The target is an SXP/RAL-2 family protein from Strongylidae, containing an Ani s 5-like cation-binding domain.

Target sequence: MRAFIFATLLVALCYADDSSLFIDELEELVPSMQDKNELEGLEEDETMIRYDKKKKLDEILARQSEDIKKAYAMQVEREKLKHRENFEKKMVKATNPAVKEYLQQIEAINNDLSISEQSAKEKIKNVGLTTFPQV

Starting antibody Fv, with heavy (HC) and light (LC) chains each numbered sequentially: VH: EVQLVESGGGLVQPGGSLRLSCAASGFTIYDYGIHWVRQAPGKGLEWVAYIDPKFDYKSYADSVKGRFTISADTSKNTAYLQMNSLRAEDTAVYYCARPGDHYSRRAEFAYWGQGTLVTVSS VL: DIQMTQSPSSLSASVGDRVTITCRASQSINKFLAWYQQKPGKAPKLLIYSASTLQSGVPSRFSGSGSGTDFTLTISSLQPEDFATYYCQQLYNSPYTFGQGTKVEIK

In silico complex, binder last:
């Protein structure tokens, strides 16, 4: 039970870092409480397909001031660079080819706009079970 | 003026192929998405496919997945629907549609073309 | 896939009547629902998006309400030009499914 909960939490943490549409980054910048609540609702929705979330996020971004748009773009670029560096570190550290392939599959799932967060969590779990099967 | 003009419909035998075009004017197709919607004679509307060229994103209805391919040529400002392995139940008027204004786009099907008829019959 | 069920399939009403059409989703679609009017031989026309927002140029006798799974299109005073078939559509997730339609006939 605890090992399963721990694995689920680890997967969720990895998923949040790698699959973020950067909703939190905009939520921190927008001045309107209505916009903050709408962004929080998008982040919490686990059944909306990521592409549809992206479209709704972009609508909120489009109505923000130019200063907020610039700050958001800079923060997003910073987060993307941090993610790339972390991924590269994991790839160098992974000496086992199966672990390298696992990391690449997780990265692909985290970048897939055609699925929901719920579906992504299920796919990540299945990749983990295939790579690290329980006897 | 925003306009969408479908073309390429016609009569085709089962198992055949046809390519529909959605020529856009008054806007740049790269900045919007394009939907295809069909309507069989005497029946309701069925969503078919969508493309967003900016994000290289495509989606399809289950009934056409694997048989139909949506694409866009931004240099010609035209979207396409390649229809392969056609069946009698694919007989319909095919419309293309575009979202509303640039800025706040929840009106996803604000503009429609006139439609083009595809008939799949022996 | 999210199924959209409209009710009724058809109705007859007199000019001036209040007409109500309902649409039910098989799961919550928040407010991501649109209503369309279609006349014979014509492309559909958007009436309402985001459940309750009236599209530009649409007469104010049309209104929409609802969220989650249950939605309503209302025509407050039916006019002769409102003879048409009406469709709902969910825009929450692909595939963006339509209801089966409601035919409104003027007596």
């Amino acid at each position: 039970m605890r090992a399963f909960i721990f694995a689920t939490l680890l997967v969720a943490l990895c998923y949040a870092d790698d699959s973020s549409l950067f909703i939190d980054e905009l939520e921190e910048l927008v001045p309107s409480m209505q916009d903050k609540n709408e962004l929080e609702g998008l982040e919490e929705d686990e059944t909306m397909i990521r592409y549809d979330k992206k479209k709704k996020l972009d609508e909120i971004l489009a109505r923000q001031s130019e200063d907020i748009k610039k700050a958001y773009a800079m923060q997003v670029e910073r987060e993307k660079l941090k993610h790339r560096e972390n991924f590269e570190k994991k790839m160098v550290k992974a000496t086992n080819p199966a672990v390298k392939e696992y990391l690449q599959q997780i990265e692909a799932i985290n970048n897939d706009l055609s699925i929901s967060e719920q579906s992504a969590k299920e796919k990540i779990k299945n990749v983990g079970l295939t790579t690290f099967p329980q006897v | 003026e925003v306009q969408l003009v479908e073309s390429g419909g016609g009569l085709v035998q089962p198992g055949g192929s046809l390519r529909l075009s959605c020529a856009a004017s008054g806007f740049t197709i790269y900045d919007y998405g394009i939907h295809w919607v069909r309507q069989a004679p005497g029946k309701g509307l069925e969503w078919v496919a969508y493309i967003d060229p900016k994000f290289d994103y495509k989606s399809y209805a289950d009934s056409v997945k694997g048989r139909f391919t949506i694409s866009a040529d931004t240099s010609k400002n035209t979207a396409y629907l390649q229809m392969n392995s056609l069946r009698a139940e694919d007989t319909a008027v095919y419309y293309c549609a575009r979202p509303g204004d640039h800025y706040s786009r929840r009106a996803e099907f604000a503009y429609w073309g006139q439609g083009t008829l595809v008939t799949v019959s022996s | 896939d999210i199924q959209m069920t409209q009710s009724p399939s058809s109705l007859s009403a007199s000019v001036g009547d209040r007409v109500t059409i309902t649409c039910r989703a098989s799961q919550s679609i928040n407010k991501f629902l649109a209503w369309y009017q279609q006349k014979p031989g014509k492309a559909p026309k958007l009436l309402i998006y985001s459940a309750s927002t009236l599209q530009s140029g649409v007469p104010s006798r049309f209104s929409g309400s609802g969220s989650g799974t249950d939605f309503t299109l209302t025509i407050s005073s039916l006019q002769p030009e409102d003879f048409a078939t009406y469709y709902c559509q969910q825009l929450y997730n692909s595939p963006y499914t339509f209801g089966q339609g409601t035919k409104v006939e003027i007596k």

All structures and binding outcomes here are a computer model's predictions, not measurements.

## Round 1

Valine in place of HC Tyr50, methionine in place of LC Phe32 and leucine in place of LC Asn93 sharply reduce predicted binding. In the starting design, HC Tyr50 hydrogen-bonds to target Tyr51, LC Phe32 rests against target Met48 and Lys56, and LC Asn93 bonds to the target backbone at Thr47 and Ile49. Valine and leucine side chains cannot make those bonds, a plausible cost, though the variant has no reliable pose to inspect. The starting design remains the incumbent.

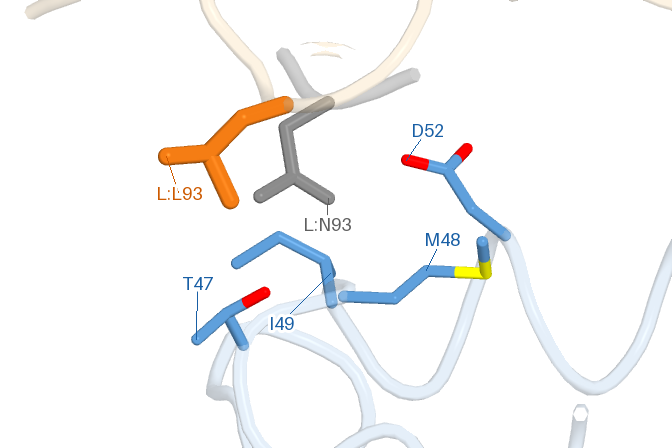
Leucine (orange) in place of LC Asn93 (gray), with target Thr47, Met48, Ile49 and Asp52 (blue). These views use one predicted model apiece and draw its polar contacts as dashes; a bond that most other predictions lack is treated as absent in the text.

## Round 2

With phenylalanine in place of HC Tyr57, arginine in place of LC Tyr92 and threonine in place of LC Ser94, the predicted effect is strongly negative. Contacts at HC 57 and LC 94 are essentially unchanged. The arginine forms a salt bridge with target Asp45 and still bonds to Thr47, but loses tyrosine's packing against Thr47 and its bond to the Met48 backbone. A charge pair may be poor compensation for the ring's fit.

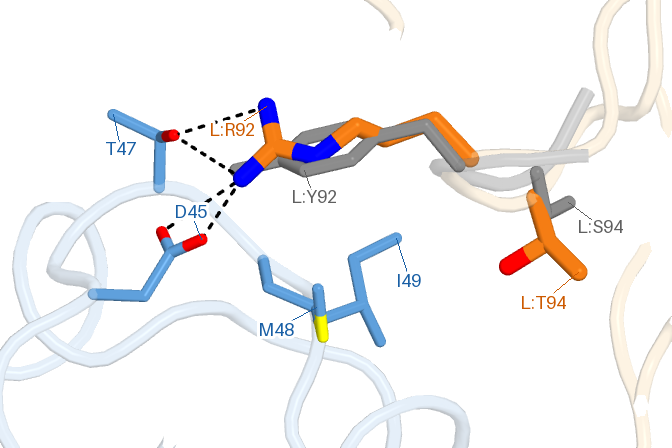
Arginine in place of LC Tyr92 and threonine in place of LC Ser94, with target Asp45, Thr47, Met48 and Ile49.

## Round 3

Asparagine in place of HC Asp52, phenylalanine in place of HC Tyr57 and asparagine in place of LC Ser94 are predicted to diminish binding greatly. Both original HC residues touch target Tyr51, the aspartate through a hydrogen bond. A neutral amide may accept that bond less well, but the variant's placement is too uncertain to tell.

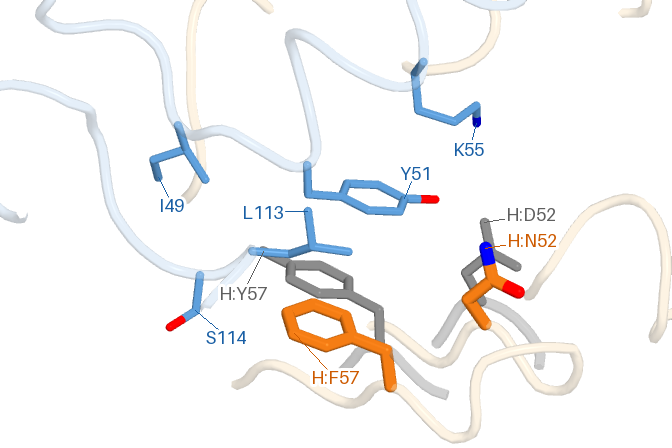
Phenylalanine in place of HC Tyr57 and asparagine in place of HC Asp52, overlaid on the incumbent's pose near target Tyr51, Leu113 and Ser114.

## Round 4

The edits are lysine in place of HC Tyr103, proline in place of HC Glu108 and phenylalanine in place of LC Tyr96. Predicted binding is much reduced, and no dependable pose emerges. The new side chains cannot reproduce the salt bridge from HC Glu108 to target Lys55 or the hydrogen bond from LC Tyr96 to target Asp52. The ring against target Ala62 also goes, and proline may distort the loop.

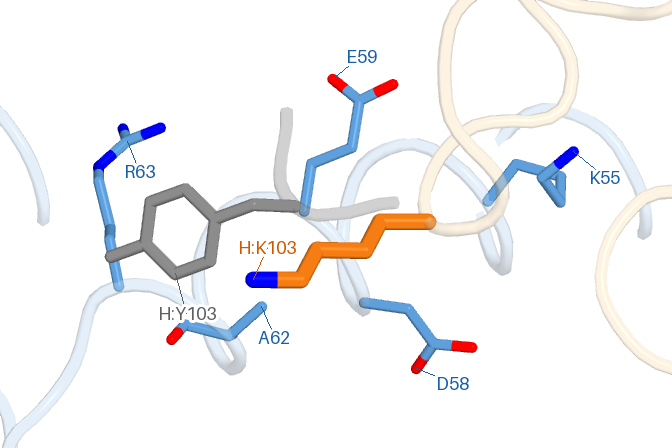
Lysine in place of HC Tyr103, overlaid on the incumbent's pose near target Glu59, Ala62 and Arg63.

## Round 5

Valine in place of HC Tyr57 and arginine in place of LC Tyr96 have a large negative predicted effect. Valine is probably too short to span target Tyr51, Leu113 and Ser114 as tyrosine does. Arginine could in principle pair with target Asp52, but there is no trustworthy structure to support that.

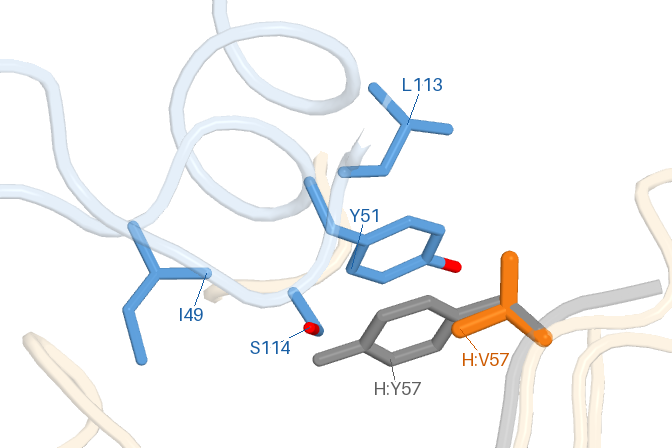
Valine in place of HC Tyr57, overlaid on the incumbent's pose near target Tyr51, Leu113 and Ser114.

## Round 6

Tryptophan in place of LC Phe32 and arginine in place of LC Tyr96 reduce predicted binding. Tryptophan makes no lasting contact, and arginine only grazes target Asp52 despite its opposite charge. The pose shifts: HC Tyr103 now bonds to target Asp52 and HC Phe55 meets target Lys55, while HC Arg106 loses its salt bridge to target Glu59 and LC Tyr92 loses part of its hold on target Thr47 and Met48. The new side chains apparently fit the original arrangement poorly.

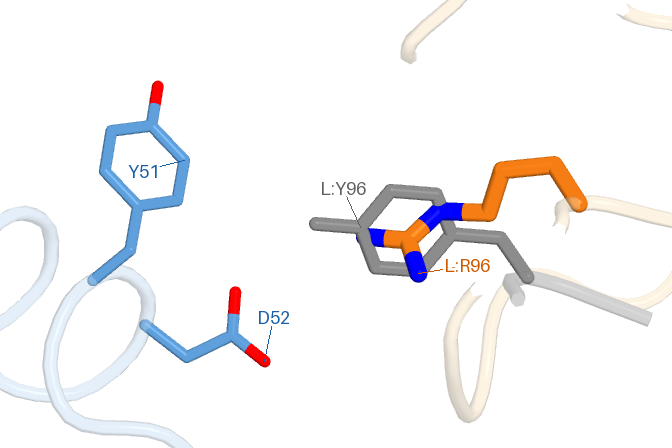
Arginine in place of LC Tyr96, with target Tyr51 and Asp52.

## Round 7

With threonine in place of HC Tyr57, tryptophan in place of LC Phe32 and glutamate in place of LC Tyr96, predicted binding is severely reduced. Three contacting rings change at once, and the variant cannot be placed reliably. Repulsion between the glutamate and target Asp52 may add to lost packing.

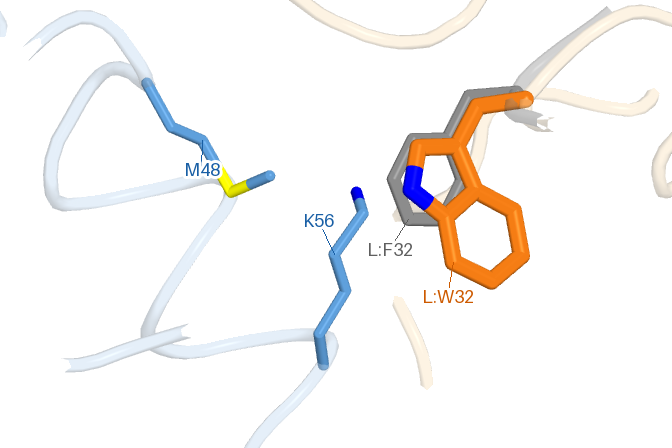
Tryptophan in place of LC Phe32, overlaid on the incumbent's pose near target Met48 and Lys56.

## Round 8

Valine in place of HC Phe55 and glycine in place of LC Ser94 are predicted to boost binding. The phenylalanine lies against target Lys54, whereas valine joins the packing around target Tyr51. The serine only brushes target Ile49 and Asp52, whereas glycine's backbone hydrogen-bonds to that aspartate. Either change could account for the gain. Both carry forward in the new incumbent.

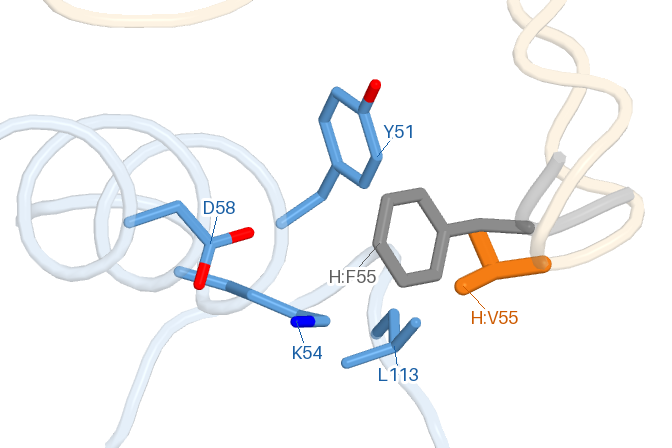
Valine in place of HC Phe55, with target Tyr51, Lys54, Asp58 and Leu113.

## Round 9

The edits are threonine in place of HC His102, lysine in place of HC Tyr103 and leucine in place of LC Gly94. Predicted binding is improved. Leucine keeps the backbone bond to target Asp52 and adds nonpolar contact with target Tyr51.

In the HC loop, threonine loses histidine's faint contact with target Ala62. Lysine only skims that alanine, giving up the contact with target Arg63 that tyrosine makes in the incumbent, while HC Arg105 settles against target Ala62. Leucine's packing is an appealing explanation, but it is not tested alone. All three edits enter the incumbent.

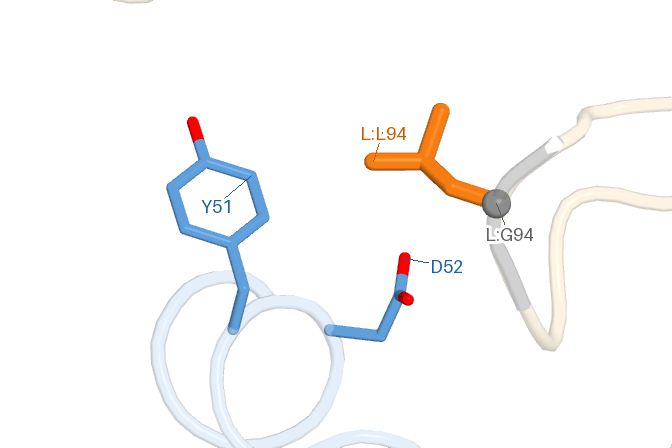
Leucine in place of LC Gly94, with target Tyr51 and Asp52.

## Round 10

For phenylalanine in place of HC Tyr57 and serine in place of LC Leu94, the predicted effect is negative. Phenylalanine keeps tyrosine's packing partners. Serine retains the backbone bond to target Asp52 but loses contact with target Tyr51, although HC Val55 regains contact there. This suggests that leucine's bulk is useful, without excluding a role for the missing tyrosine hydroxyl.

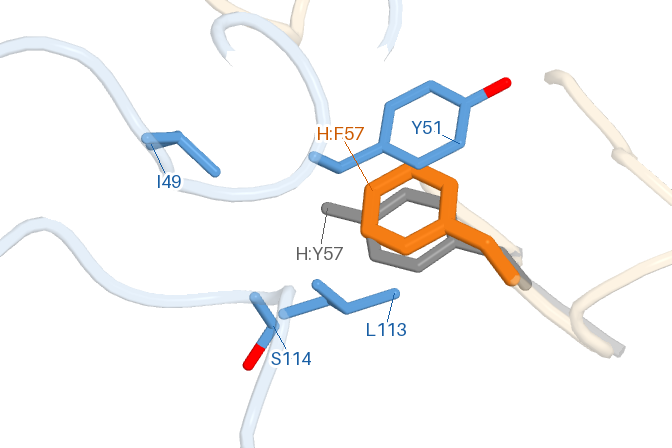
Phenylalanine in place of HC Tyr57, with target Ile49, Tyr51, Leu113 and Ser114.

## Round 11

Proline in place of HC Tyr57 and valine in place of LC Asn93 greatly reduce predicted binding. The resulting pose is uncertain. Proline probably sacrifices the ring's broad packing, and valine lacks the amide that bonds to the target backbone at Thr47 and Ile49.

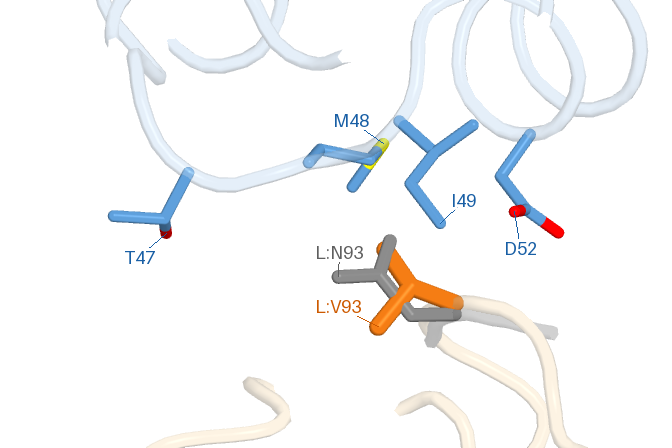
Valine in place of LC Asn93, overlaid on the incumbent's pose near target Thr47, Met48 and Ile49.

## Round 12

Lysine in place of HC Asp52, threonine in place of LC Phe32 and lysine in place of LC Tyr92 are predicted to diminish binding sharply. The edits reverse a charge beside target Tyr51 and remove two rings from target Met48. Either could be costly, though no credible complex is available to check.

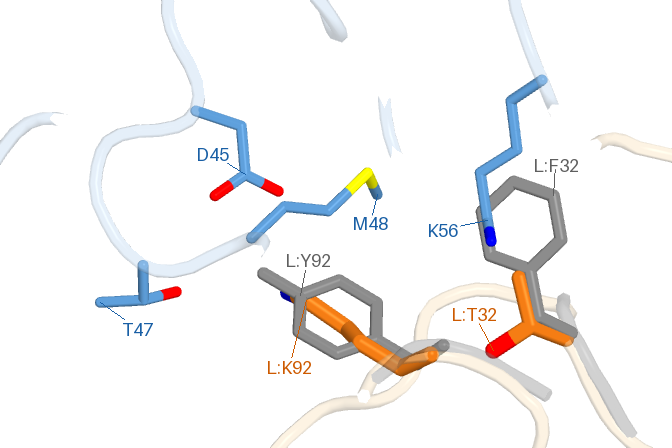
Lysine in place of LC Tyr92 and threonine in place of LC Phe32, overlaid on the incumbent's pose near target Asp45, Thr47, Met48 and Lys56.

## Round 13

With tyrosine in place of HC Arg106, glutamine in place of LC Phe32 and tyrosine in place of LC Leu91, the predicted effect is strongly negative. In the incumbent, the arginine lies against target Glu59, while the phenylalanine ring and leucine backbone engage target Lys56. Lost charge complementarity, lost packing or crowding could contribute, but the new contacts are unresolved.

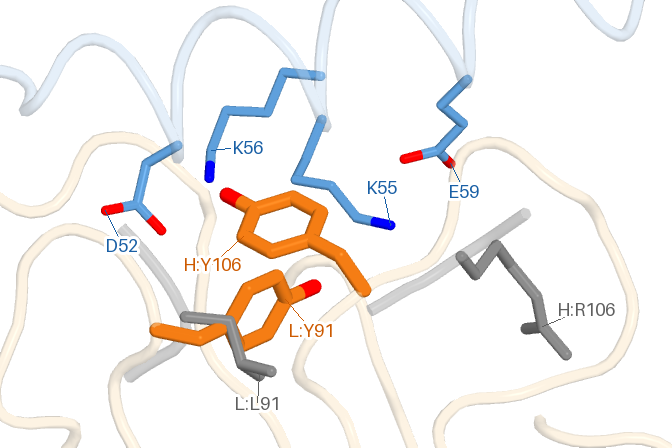
Tyrosines in place of HC Arg106 and LC Leu91, overlaid on the incumbent's pose near target Lys56 and Glu59.

## Round 14

Tryptophan in place of LC Tyr92 and serines in place of LC Asn93 and LC Leu94 leave predicted binding much reduced. The original trio grips the target from Asp45 to Ile49 and at Tyr51. Tryptophan lacks tyrosine's hydroxyl and the serines have less reach, which may explain why no convincing pose appears.

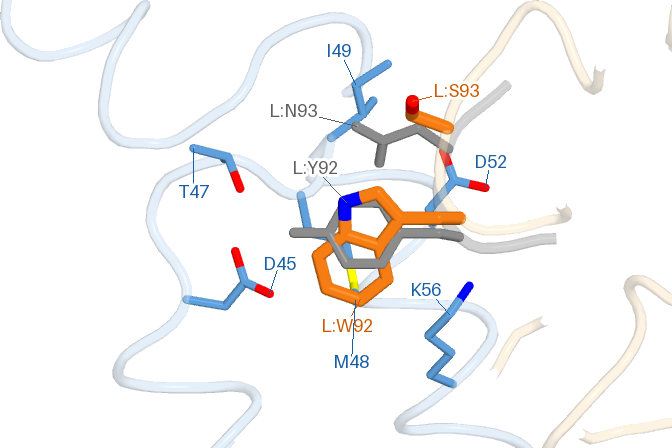
Tryptophan in place of LC Tyr92 and serine in place of LC Asn93, overlaid on the incumbent's pose near target Asp45, Thr47, Met48 and Ile49.

## Round 15

The edits are valine in place of HC Ser104, glycine in place of LC Leu91 and phenylalanine in place of LC Tyr96. Predicted binding is severely reduced, with no reliable placement. The serine has little target contact to lose. Glycine may loosen the backbone that bonds to target Lys56, and phenylalanine cannot keep the hydrogen bond to target Asp52.

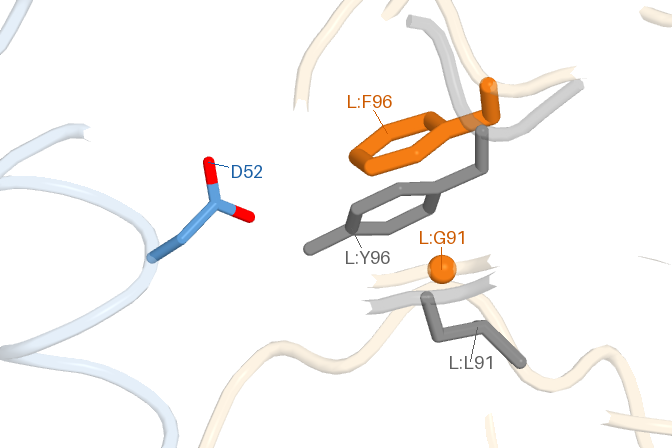
Phenylalanine in place of LC Tyr96 and glycine in place of LC Leu91, overlaid on the incumbent's pose near target Asp52.

## Round 16

Methionine in place of HC Tyr57 and lysine in place of LC Tyr96 have a large negative predicted effect. The variant's geometry is uncertain, but flexible chains may substitute poorly for the rings against target Tyr51 and Asp52, even when one offers a complementary charge.

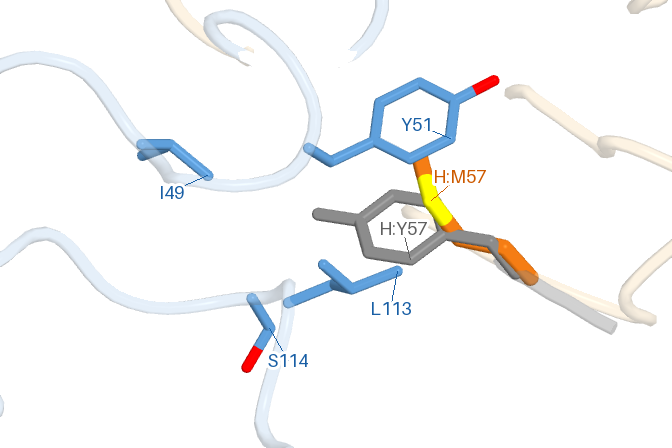
Methionine in place of HC Tyr57, overlaid on the incumbent's pose near target Tyr51, Leu113 and Ser114.

## What the predictions favor

The best design is the incumbent from round 9, carrying HC Val55, HC Thr102, HC Lys103 and LC Leu94. Its predicted binding is improved over the start, and its interface is modelled with moderate confidence.

Final sequence: VH: EVQLVESGGGLVQPGGSLRLSCAASGFTIYDYGIHWVRQAPGKGLEWVAYIDPKVDYKSYADSVKGRFTISADTSKNTAYLQMNSLRAEDTAVYYCARPGDTKSRRAEFAYWGQGTLVTVSS VL: DIQMTQSPSSLSASVGDRVTITCRASQSINKFLAWYQQKPGKAPKLLIYSASTLQSGVPSRFSGSGSGTDFTLTISSLQPEDFATYYCQQLYNLPYTFGQGTKVEIK

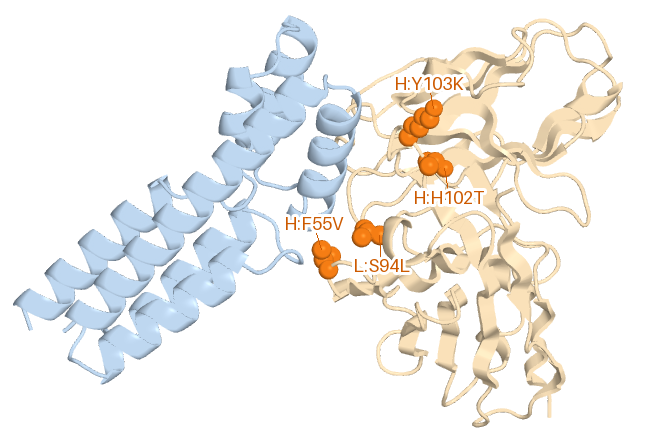
The final complex, with the target pale blue, the binder pale orange and side chains that differ from the start as orange spheres.

The predictions favor surrounding target Tyr51 with hydrogen-bond partners at HC Tyr50 and HC Asp52, a ring at HC Tyr57 and an aliphatic side chain at LC 94. Target Asp52 takes bonds from LC Tyr96 and the LC 94 backbone. The target loop from Asp45 to Ile49 suits residues that both pack and hydrogen-bond, namely LC Tyr92 and LC Asn93. Beside them, LC Phe32 covers target Met48 and Lys56, and the backbone at LC 91 and 92 bonds to that lysine. Basic LC Lys31 and HC Arg106 meet target Glu38 and Glu59, respectively.

The room for change appears to lie at HC 55, 102 and 103 and LC 94. Every variant replacing HC Tyr57, or LC Phe32, Tyr92, Asn93 or Tyr96, has reduced predicted binding, although none isolates a single edit. The predictions argue for keeping these residues, and particularly against trading a well-seated tyrosine for a charged side chain merely because an acid lies nearby.